The target is an Apple domain-containing protein from the rotifer Rotaria sp. Silwood2, and the sequence used here may be a single domain of it. Its binding site is a largely nonpolar helix face, flanked by strands, loops and both ends of the chain.

Target sequence: MIMSSMIDVEFRCPNASCYPLAKISVSRLLYCQTACLAQERCRTINFHQSNNLCELFAEVPDNNDTILANTGTVLMTIIDGTRVPFD

Starting minibinder, 67 residues: MSKKFSKKFKKILSKELKKFIRKIIKDQLKEEGYSDKEIEKIVNKRSRRTIKETIRMIESGNMPPEI

The two are predicted to dock like this:
């Protein structure tokens, strides 16, 4: 299982129909990653280090308009084809 | 290739992750309208796989360093 990472950026939803699957408070990036792995629809996370906020999304960054600079935030995306099937 | 984590450490890590993972999956399934019986069956299956994926991710170094 592989996730790519980008540091000091955040994922921005490309349209109004996109919104976080969940917002949770976790103390470590690992728990934010684990929460995404636990949810079949999750593809992307934002982890905000300043306030321990973990945001989960069902969409992936697909162009520069979906990625915004944000110091202290880690964006991670599941690489397609590396996820173990749940069934 | 040497083992990165001991068997004892993996067992402890798995127990800590299990509670967190089960809560995440249960909360999502409740929002989707699954019954309690269905939830327990699905949670057990998904949590087992998620724990394996998480441990593999940590052992492979597929994580940014903590800041």
């Amino acid at each position: 299982m592989i996730m790519s990472s980008m540091i000091d950026v955040e994922f921005r939803c490309p349209n109004a129909s996109c919104y976080p699957l969940a917002k949770i408070s976790v103390s470590r990036l690992l728990y934010c990653q684990t929460a995404c792995l636990a949810q079949e629809r999750c593809r992307t996370i934002n982890f905000h280090q300043s306030n321990n906020l973990c945001e989960l999304f069902a969409e992936v960054p697909d162009n520069n308009d979906t990625i915004l600079a944000n110091t202290g935030t880690v964006l991670m995306t599941i690489i397609d084809g590396t996820r173990v099937p749940f069934d | 290739m040497s083992k990165k984590f001991s068997k004892k450490f993996k067992k402890i890590l798995s127990k800590e992750l299990k509670k967190f993972i089960r809560k995440i999956i249960k909360d999502q399934l409740k929002e989707e309208g699954y019954s309690d019986k269905e939830i327990e069956k699905i949670v057990n299956k998904r949590s087992r796989r998620t724990i394996k994926e998480t441990i593999r991710m940590i052992e492979s170094g597929n994580m940014p360093p903590e800041i």

All structures described here are models of the two proteins together, and all outcomes are predictions, not measurements.

At the start, binder helix 1 lays Phe20, Ile21, Ile24 and Ile25 along the target helix, around Tyr31, Thr34, Ala35 and Ala38. Binder helix 2 covers target Leu37, Val84 and Phe86, and the binder's closing loop reaches target Ile2, Met3 and Arg28. Each design is made from, and compared with, the best so far, called the reference. Mutations are always in the binder.

Q: What happens when Leu17 goes to Gln and Ile21 to Tyr, both in helix 1?

A: The pair is predicted to diminish binding greatly. In the reference, Ile21 rests on target Thr34, while Leu17 grazes target Tyr31 and Thr34. The mutant cannot be placed reliably on the target. Added polarity at 17 or bulk at 21 may spoil the fit between helices, but the effects cannot be separated.

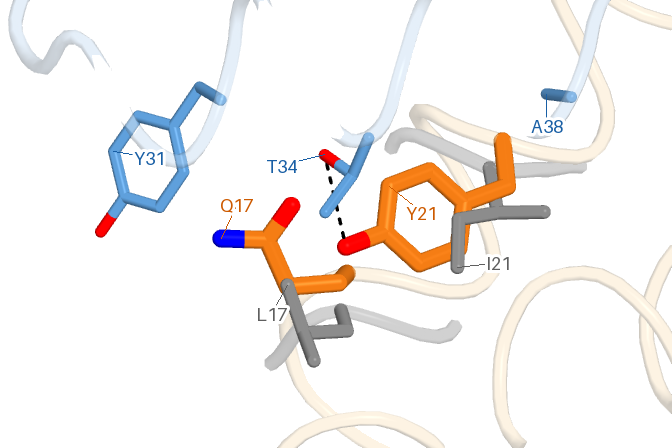
Ile21 to Tyr and Leu17 to Gln, with old side chains gray, new ones orange, and target Tyr31, Thr34 and Ala38 blue. Throughout, dashed lines are the polar contacts of just the one model drawn; the discussion ignores those that don't recur across predictions.

Q: How about Lys45 to Glu in helix 2, with Asn62 to Gly in the loop?

A: Predicted binding hardly moves, so the reference stays. Glycine gives up Asn62's packing against target Ile2 and Met3 and its hydrogen bond to the Met3 backbone. Glu45 loses the lysine's faint contact with target Phe86 and Asp87. These contacts appear dispensable here.

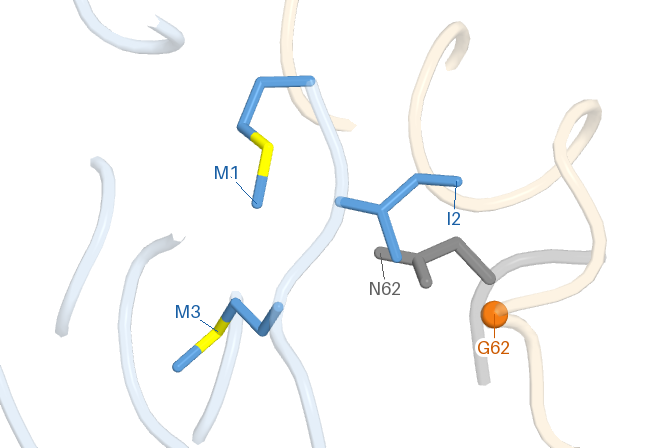
Asn62 to Gly beside target Met1, Ile2 and Met3.

Q: What comes of Arg46 to Lys and Glu53 to Asp in helix 2, plus Asn62 to Leu?

A: Affinity is expected to stay about level, and nothing is kept. The shorter Lys46 and Asp53 preserve their charges but let go of target Phe86 and Val84, respectively. Leu62 lies against target Met1 and Ile2, and binder Arg56 gains a hydrogen bond to the backbone of target Thr82, perhaps offsetting the losses.

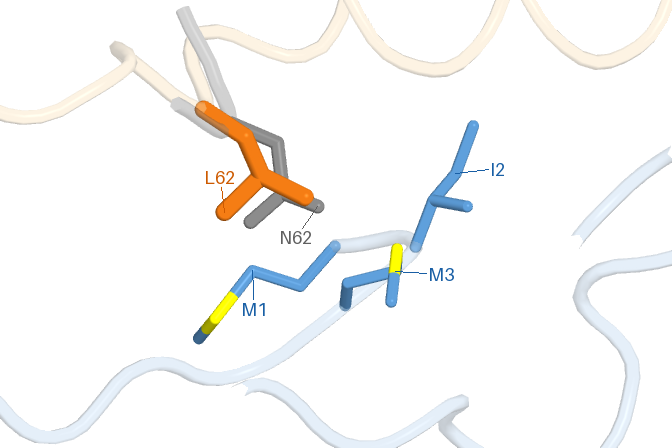
Asn62 to Leu with target Met1, Ile2 and Met3.

Q: What if Ile25 goes to Met, Lys45 to Arg and the loop's Glu66 to Tyr?

A: The combination is computed to be neutral and is set aside. Met25 covers target Ala38 as isoleucine did, and Arg45 remains peripheral. Tyr66 forfeits the salt bridge to target Arg28, suggesting that this charge pair contributes little.

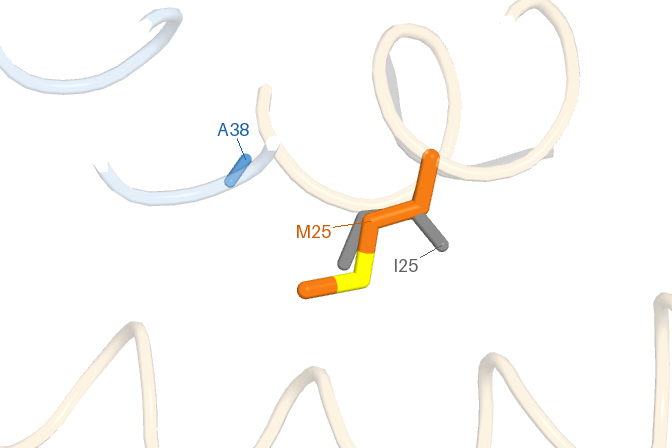
Ile25 to Met next to target Ala38.

Q: How does the binder fare with Ile24 to Val in helix 1, Arg49 to Trp in helix 2, and Asn62 to Leu?

A: It is predicted to bind about as tightly as the reference, which stands. Val24 still meets target Ala35 and Gln39. Trp49 loses arginine's hydrogen bond to the backbone of target Pro85, but its broad ring reaches target Leu37 as well as Val84 and Phe86. Leu62 holds target Ile2 but not Met3. Gains and losses may cancel.

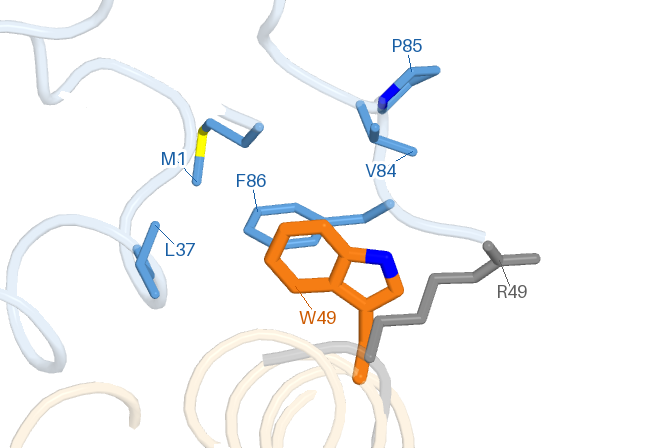
Arg49 to Trp among target Leu37, Val84, Pro85 and Phe86.

Q: And Leu17 to Tyr, Arg49 to Glu and Glu66 to Ile?

A: These mutations are expected to reduce affinity. No dependable model of the complex emerges, so the new contacts are unknown. Glutamate cannot donate Arg49's hydrogen bond to the target backbone and may be repelled by target Asp87. Tyr17 could also crowd target Tyr31 and Thr34, which leucine only skims.

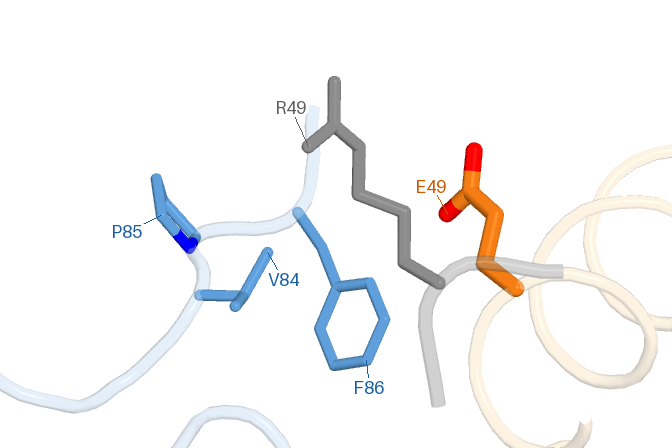
Arg49 to Glu near target Val84, Pro85 and Phe86.

Q: What is the effect of Arg49 to Leu with Glu66 to Arg?

A: No real change in binding is predicted, and neither is retained. Leu49 stays against target Phe86 without the hydrogen bond to Pro85, so a nonpolar side chain seems adequate there. Arg66 loses the salt bridge to target Arg28, and even this charge reversal appears tolerated.

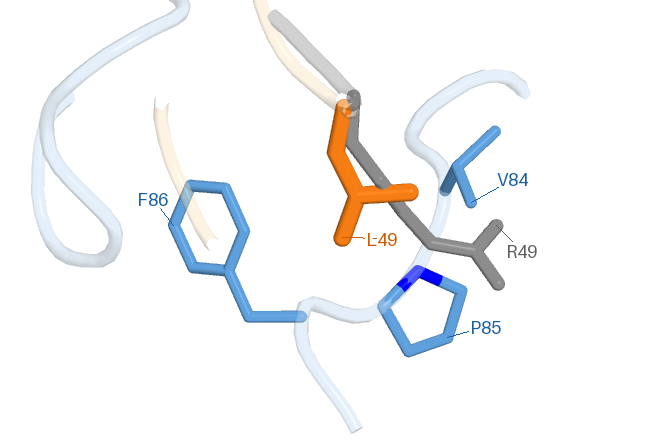
Arg49 to Leu alongside target Val84, Pro85 and Phe86.

Q: What follows from pairing Ile24 to Val with Thr54 to Ala in helix 2?

A: This design is predicted to bind more tightly and becomes the reference. Val24 keeps isoleucine's contacts with target Ala35 and Gln39. Where Thr54 pressed on target Thr34, Ala54 only brushes Thr34 and Leu37. Binder Met63 now reaches target Leu37, and binder Glu53 hydrogen-bonds to the backbone of target Met1, though some other contacts go. Smaller side chains may let the helices settle differently, but neither mutation is tested alone.

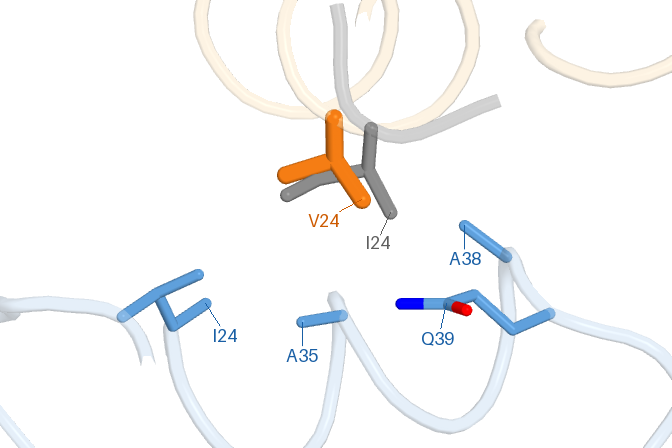
Binder Ile24 to Val with target Ala35, Ala38 and Gln39.

Q: On this background, what do Ile21 to Lys and Arg49 to Met do?

A: They are computed to be strongly unfavorable. Before, Ile21 sits on target Thr34 and Arg49 engages target Pro85 and Phe86; afterward, the binder's position is uncertain. Since designs with Leu or Trp at 49 hold their ground, burying a charge at 21 is the likelier cause.

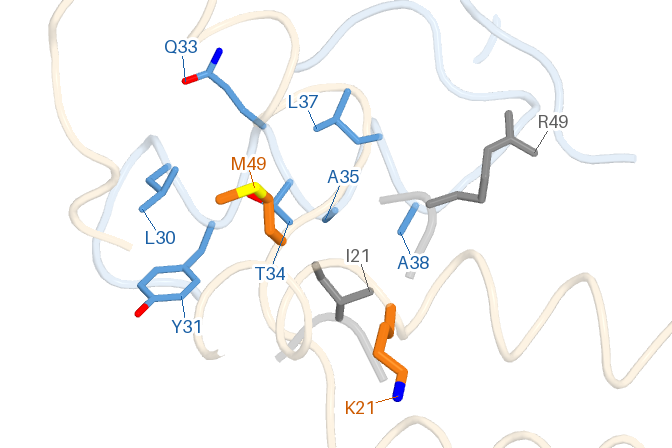
Arg49 to Met and Ile21 to Lys, laid onto the earlier design's pose, with target residues including Thr34, Leu37 and Ala38.

Q: What about Leu17 to Pro together with Arg46 to Ala?

A: The binder is predicted to bind far more weakly. In the reference, Leu17 nestles against target Tyr31 and Thr34, and Arg46 against target Phe86. The mutant has no trustworthy bound arrangement. Proline lacks the backbone NH that a helix needs and may distort helix 1, while alanine is probably too short to reach Phe86.

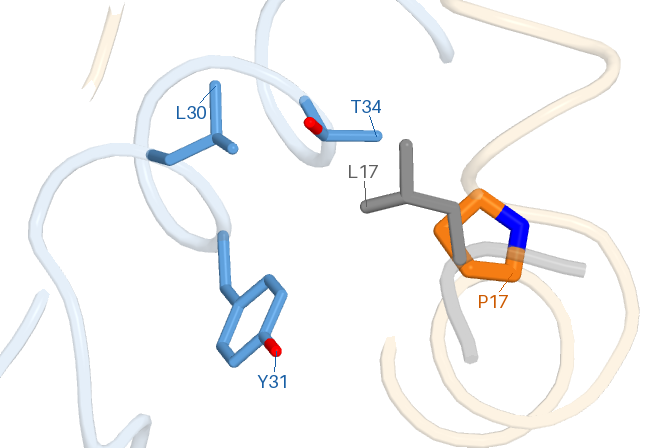
Leu17 to Pro by target Leu30, Tyr31 and Thr34.

Q: How do the loop mutations Asn62 to Gln and Glu66 to His turn out?

A: Expected affinity is essentially unchanged, and the reference remains. Gln62 touches target Ile2 but drops Asn62's hydrogen bonds with target Met3 and Gln33. His66 replaces the salt bridge with a glancing approach to target Arg28 and Leu30. Both positions again look permissive.

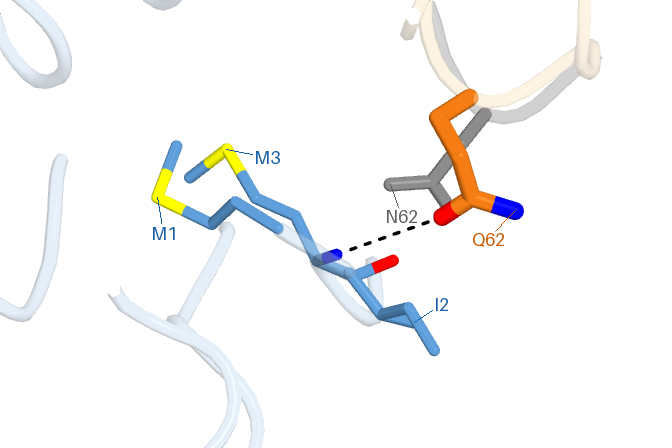
Asn62 to Gln near target Met1, Ile2 and Met3.

Q: What results from Gln28 to Phe in helix 1, with Asn62 to Gln and Pro64 to Ser in the loop?

A: The set is predicted to boost binding greatly, and all three enter the reference. Gln28 lay against target Gln39, whereas Phe28 also spans target Ala22 and Ala38, small nonpolar residues that suit a flat ring. Ser64, like the proline, makes only marginal contact, and Gln62 again keeps just target Ile2. The ring is a plausible source of the gain, although a more flexible loop could contribute.

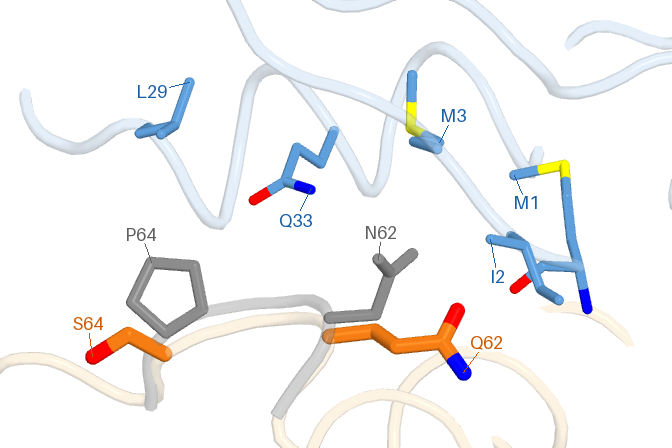
Asn62 to Gln and Pro64 to Ser with target Met1, Ile2, Met3, Leu29 and Gln33.

Q: What happens if Phe28 goes to Val and Glu66 to Gln?

A: The pair is expected to reduce affinity and is dropped. Val28 reaches target Gln39 but no longer Ala22 or Ala38. Gln66 loses the hydrogen bond that the Glu66 backbone made to target Arg28. Given the earlier tolerance at 66, the missing ring probably matters more.

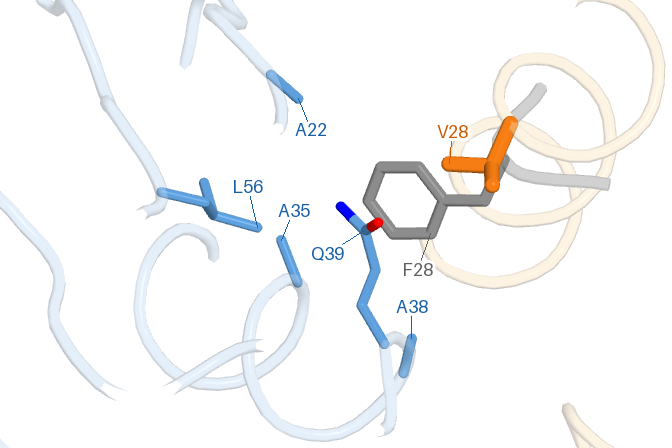
Phe28 to Val amid target Ala22, Ala35, Ala38, Gln39 and Leu56.

Q: How does Glu32 to Tyr in helix 1 combine with Thr50 to Met and Ile58 to Tyr in helix 2?

A: Together they are computed to be highly unfavorable. Tyr32 turns a faint contact with target Gln39 into a hydrogen bond, and Met50 adds target Phe86 to threonine's partners, Leu37 and Ala38. However, Tyr58 abandons target Leu30, and binder Phe28, Arg49 and Met57 lose packing with target Ala38, Phe86 and Leu37, respectively. The larger side chains may pry the central interface apart.

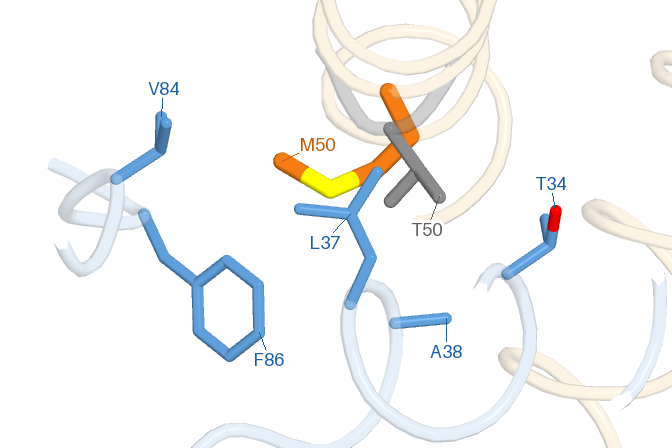
Thr50 to Met with target Thr34, Leu37, Ala38, Val84 and Phe86.

Q: And Ile25 to Tyr, Glu32 to Asp and Ile58 to Thr?

A: This set is predicted to diminish binding sharply. Tyr25 extends from target Ala38 to Phe86, while binder Thr50 loses its hold on that alanine, possibly crowded out. Asp32 has no lasting contact, and Thr58 only skims target Leu30. Both designs replacing Ile58 fare badly, but each carries other mutations that could be responsible.

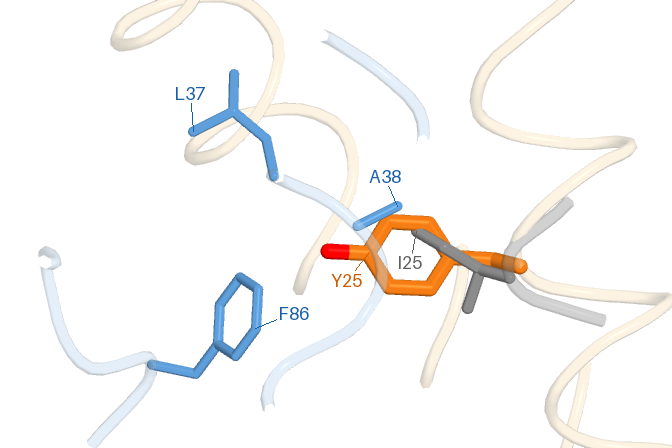
Ile25 to Tyr beside target Leu37, Ala38 and Phe86.

Q: What do Met57 to Leu in helix 2 and Glu66 to Asn do?

A: They are expected to enhance affinity, and both are carried forward. Leu57 occupies methionine's place among target Met1, Met3 and Leu37, where a less flexible hydrophobic side chain may cost less to immobilize. Asn66 loses the backbone hydrogen bond to target Arg28, but binder Ile67 gains one with target Leu30. Binder Phe28 also leaves target Ala22, so the contacts offer no single explanation.

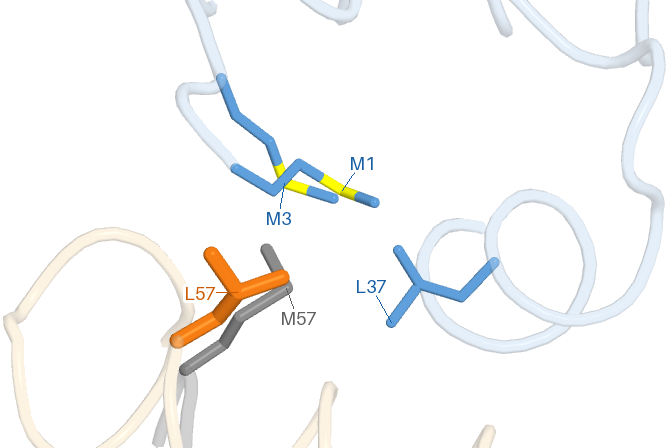
Met57 to Leu among target Met1, Met3 and Leu37.

Q: What comes of Glu16 to Val in helix 1, with Thr50 to Ile and Ser60 to Gln in helix 2?

A: The design is predicted to bind more tightly and takes over as the reference. Ile50 keeps threonine's branched shape, sheds its hydroxyl and reaches target Phe86 as well as Leu37 and Ala38, plausibly a better match for this nonpolar patch. Met50 reached the same residues in an unfavorable design, so shape or the accompanying mutations probably matter too. Val16 stays against target Tyr31 but gives up glutamate's hydrogen bond to it and salt bridge to target Arg28. Neither Ser60 nor Gln60 engages the target steadily.

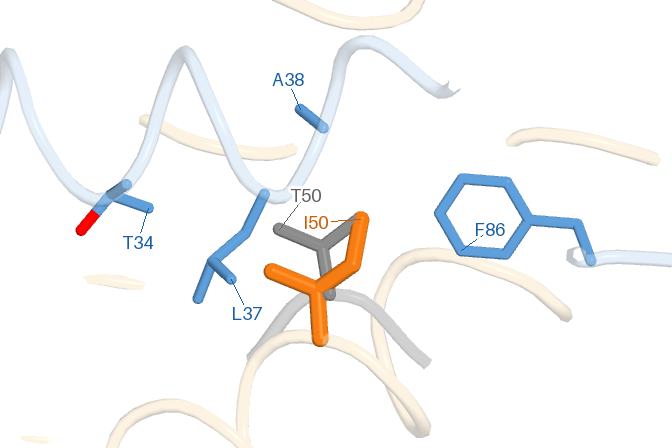
Thr50 to Ile with target Thr34, Leu37, Ala38 and Phe86.

Q: Which design is best overall?

A: This last one, which is predicted to bind far more tightly than the start. It carries Glu16 to Val, Ile24 to Val, Gln28 to Phe, Thr50 to Ile, Thr54 to Ala, Met57 to Leu, Ser60 to Gln, Asn62 to Gln, Pro64 to Ser and Glu66 to Asn.

Final sequence: MSKKFSKKFKKILSKVLKKFIRKVIKDFLKEEGYSDKEIEKIVNKRSRRIIKEAIRLIEQGQMSPNI

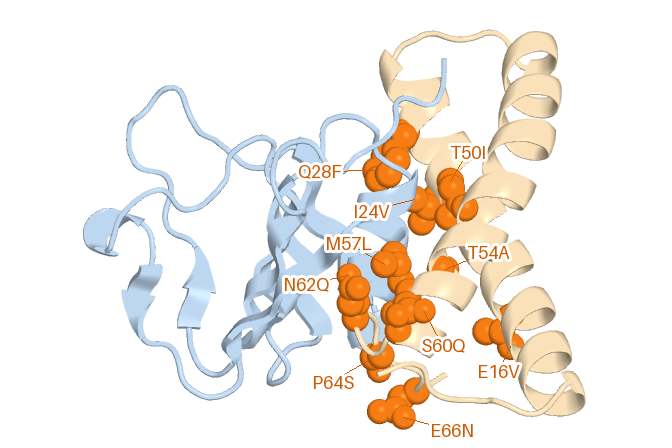
The whole final complex, with the target pale blue, the binder pale orange and side chains that differ from the start as orange spheres.

Q: What does this target want from a binder?

A: The predictions favor a closely fitted nonpolar surface over the target helix, though mutations always come in groups, so individual preferences are inferred. On binder helix 1, that means Leu17, Phe20, Ile21 and Ile25 along target Leu30 through Ala38, a compact Val24 over target Ala35, and an aromatic ring at 28 by target Ala38 and Gln39.

On binder helix 2, they favor a branched hydrophobic residue at 50 for target Leu37, Ala38 and Phe86, a small one at 54, leucine at 57 for target Met1, Met3 and Leu37, and keeping Ile58. Binder Arg49, Glu53 and Arg56 hydrogen-bond to the backbone at the target's chain ends, though 49 also accepts nonpolar residues. Binder positions 62 and 66 tolerate variety, and salt bridges to target Arg28 seem unnecessary.

The predictions argue against proline or polar residues at binder position 17, charge or bulk at 21, tyrosine at 25, a small residue at 28, and possibly negative charge at 49.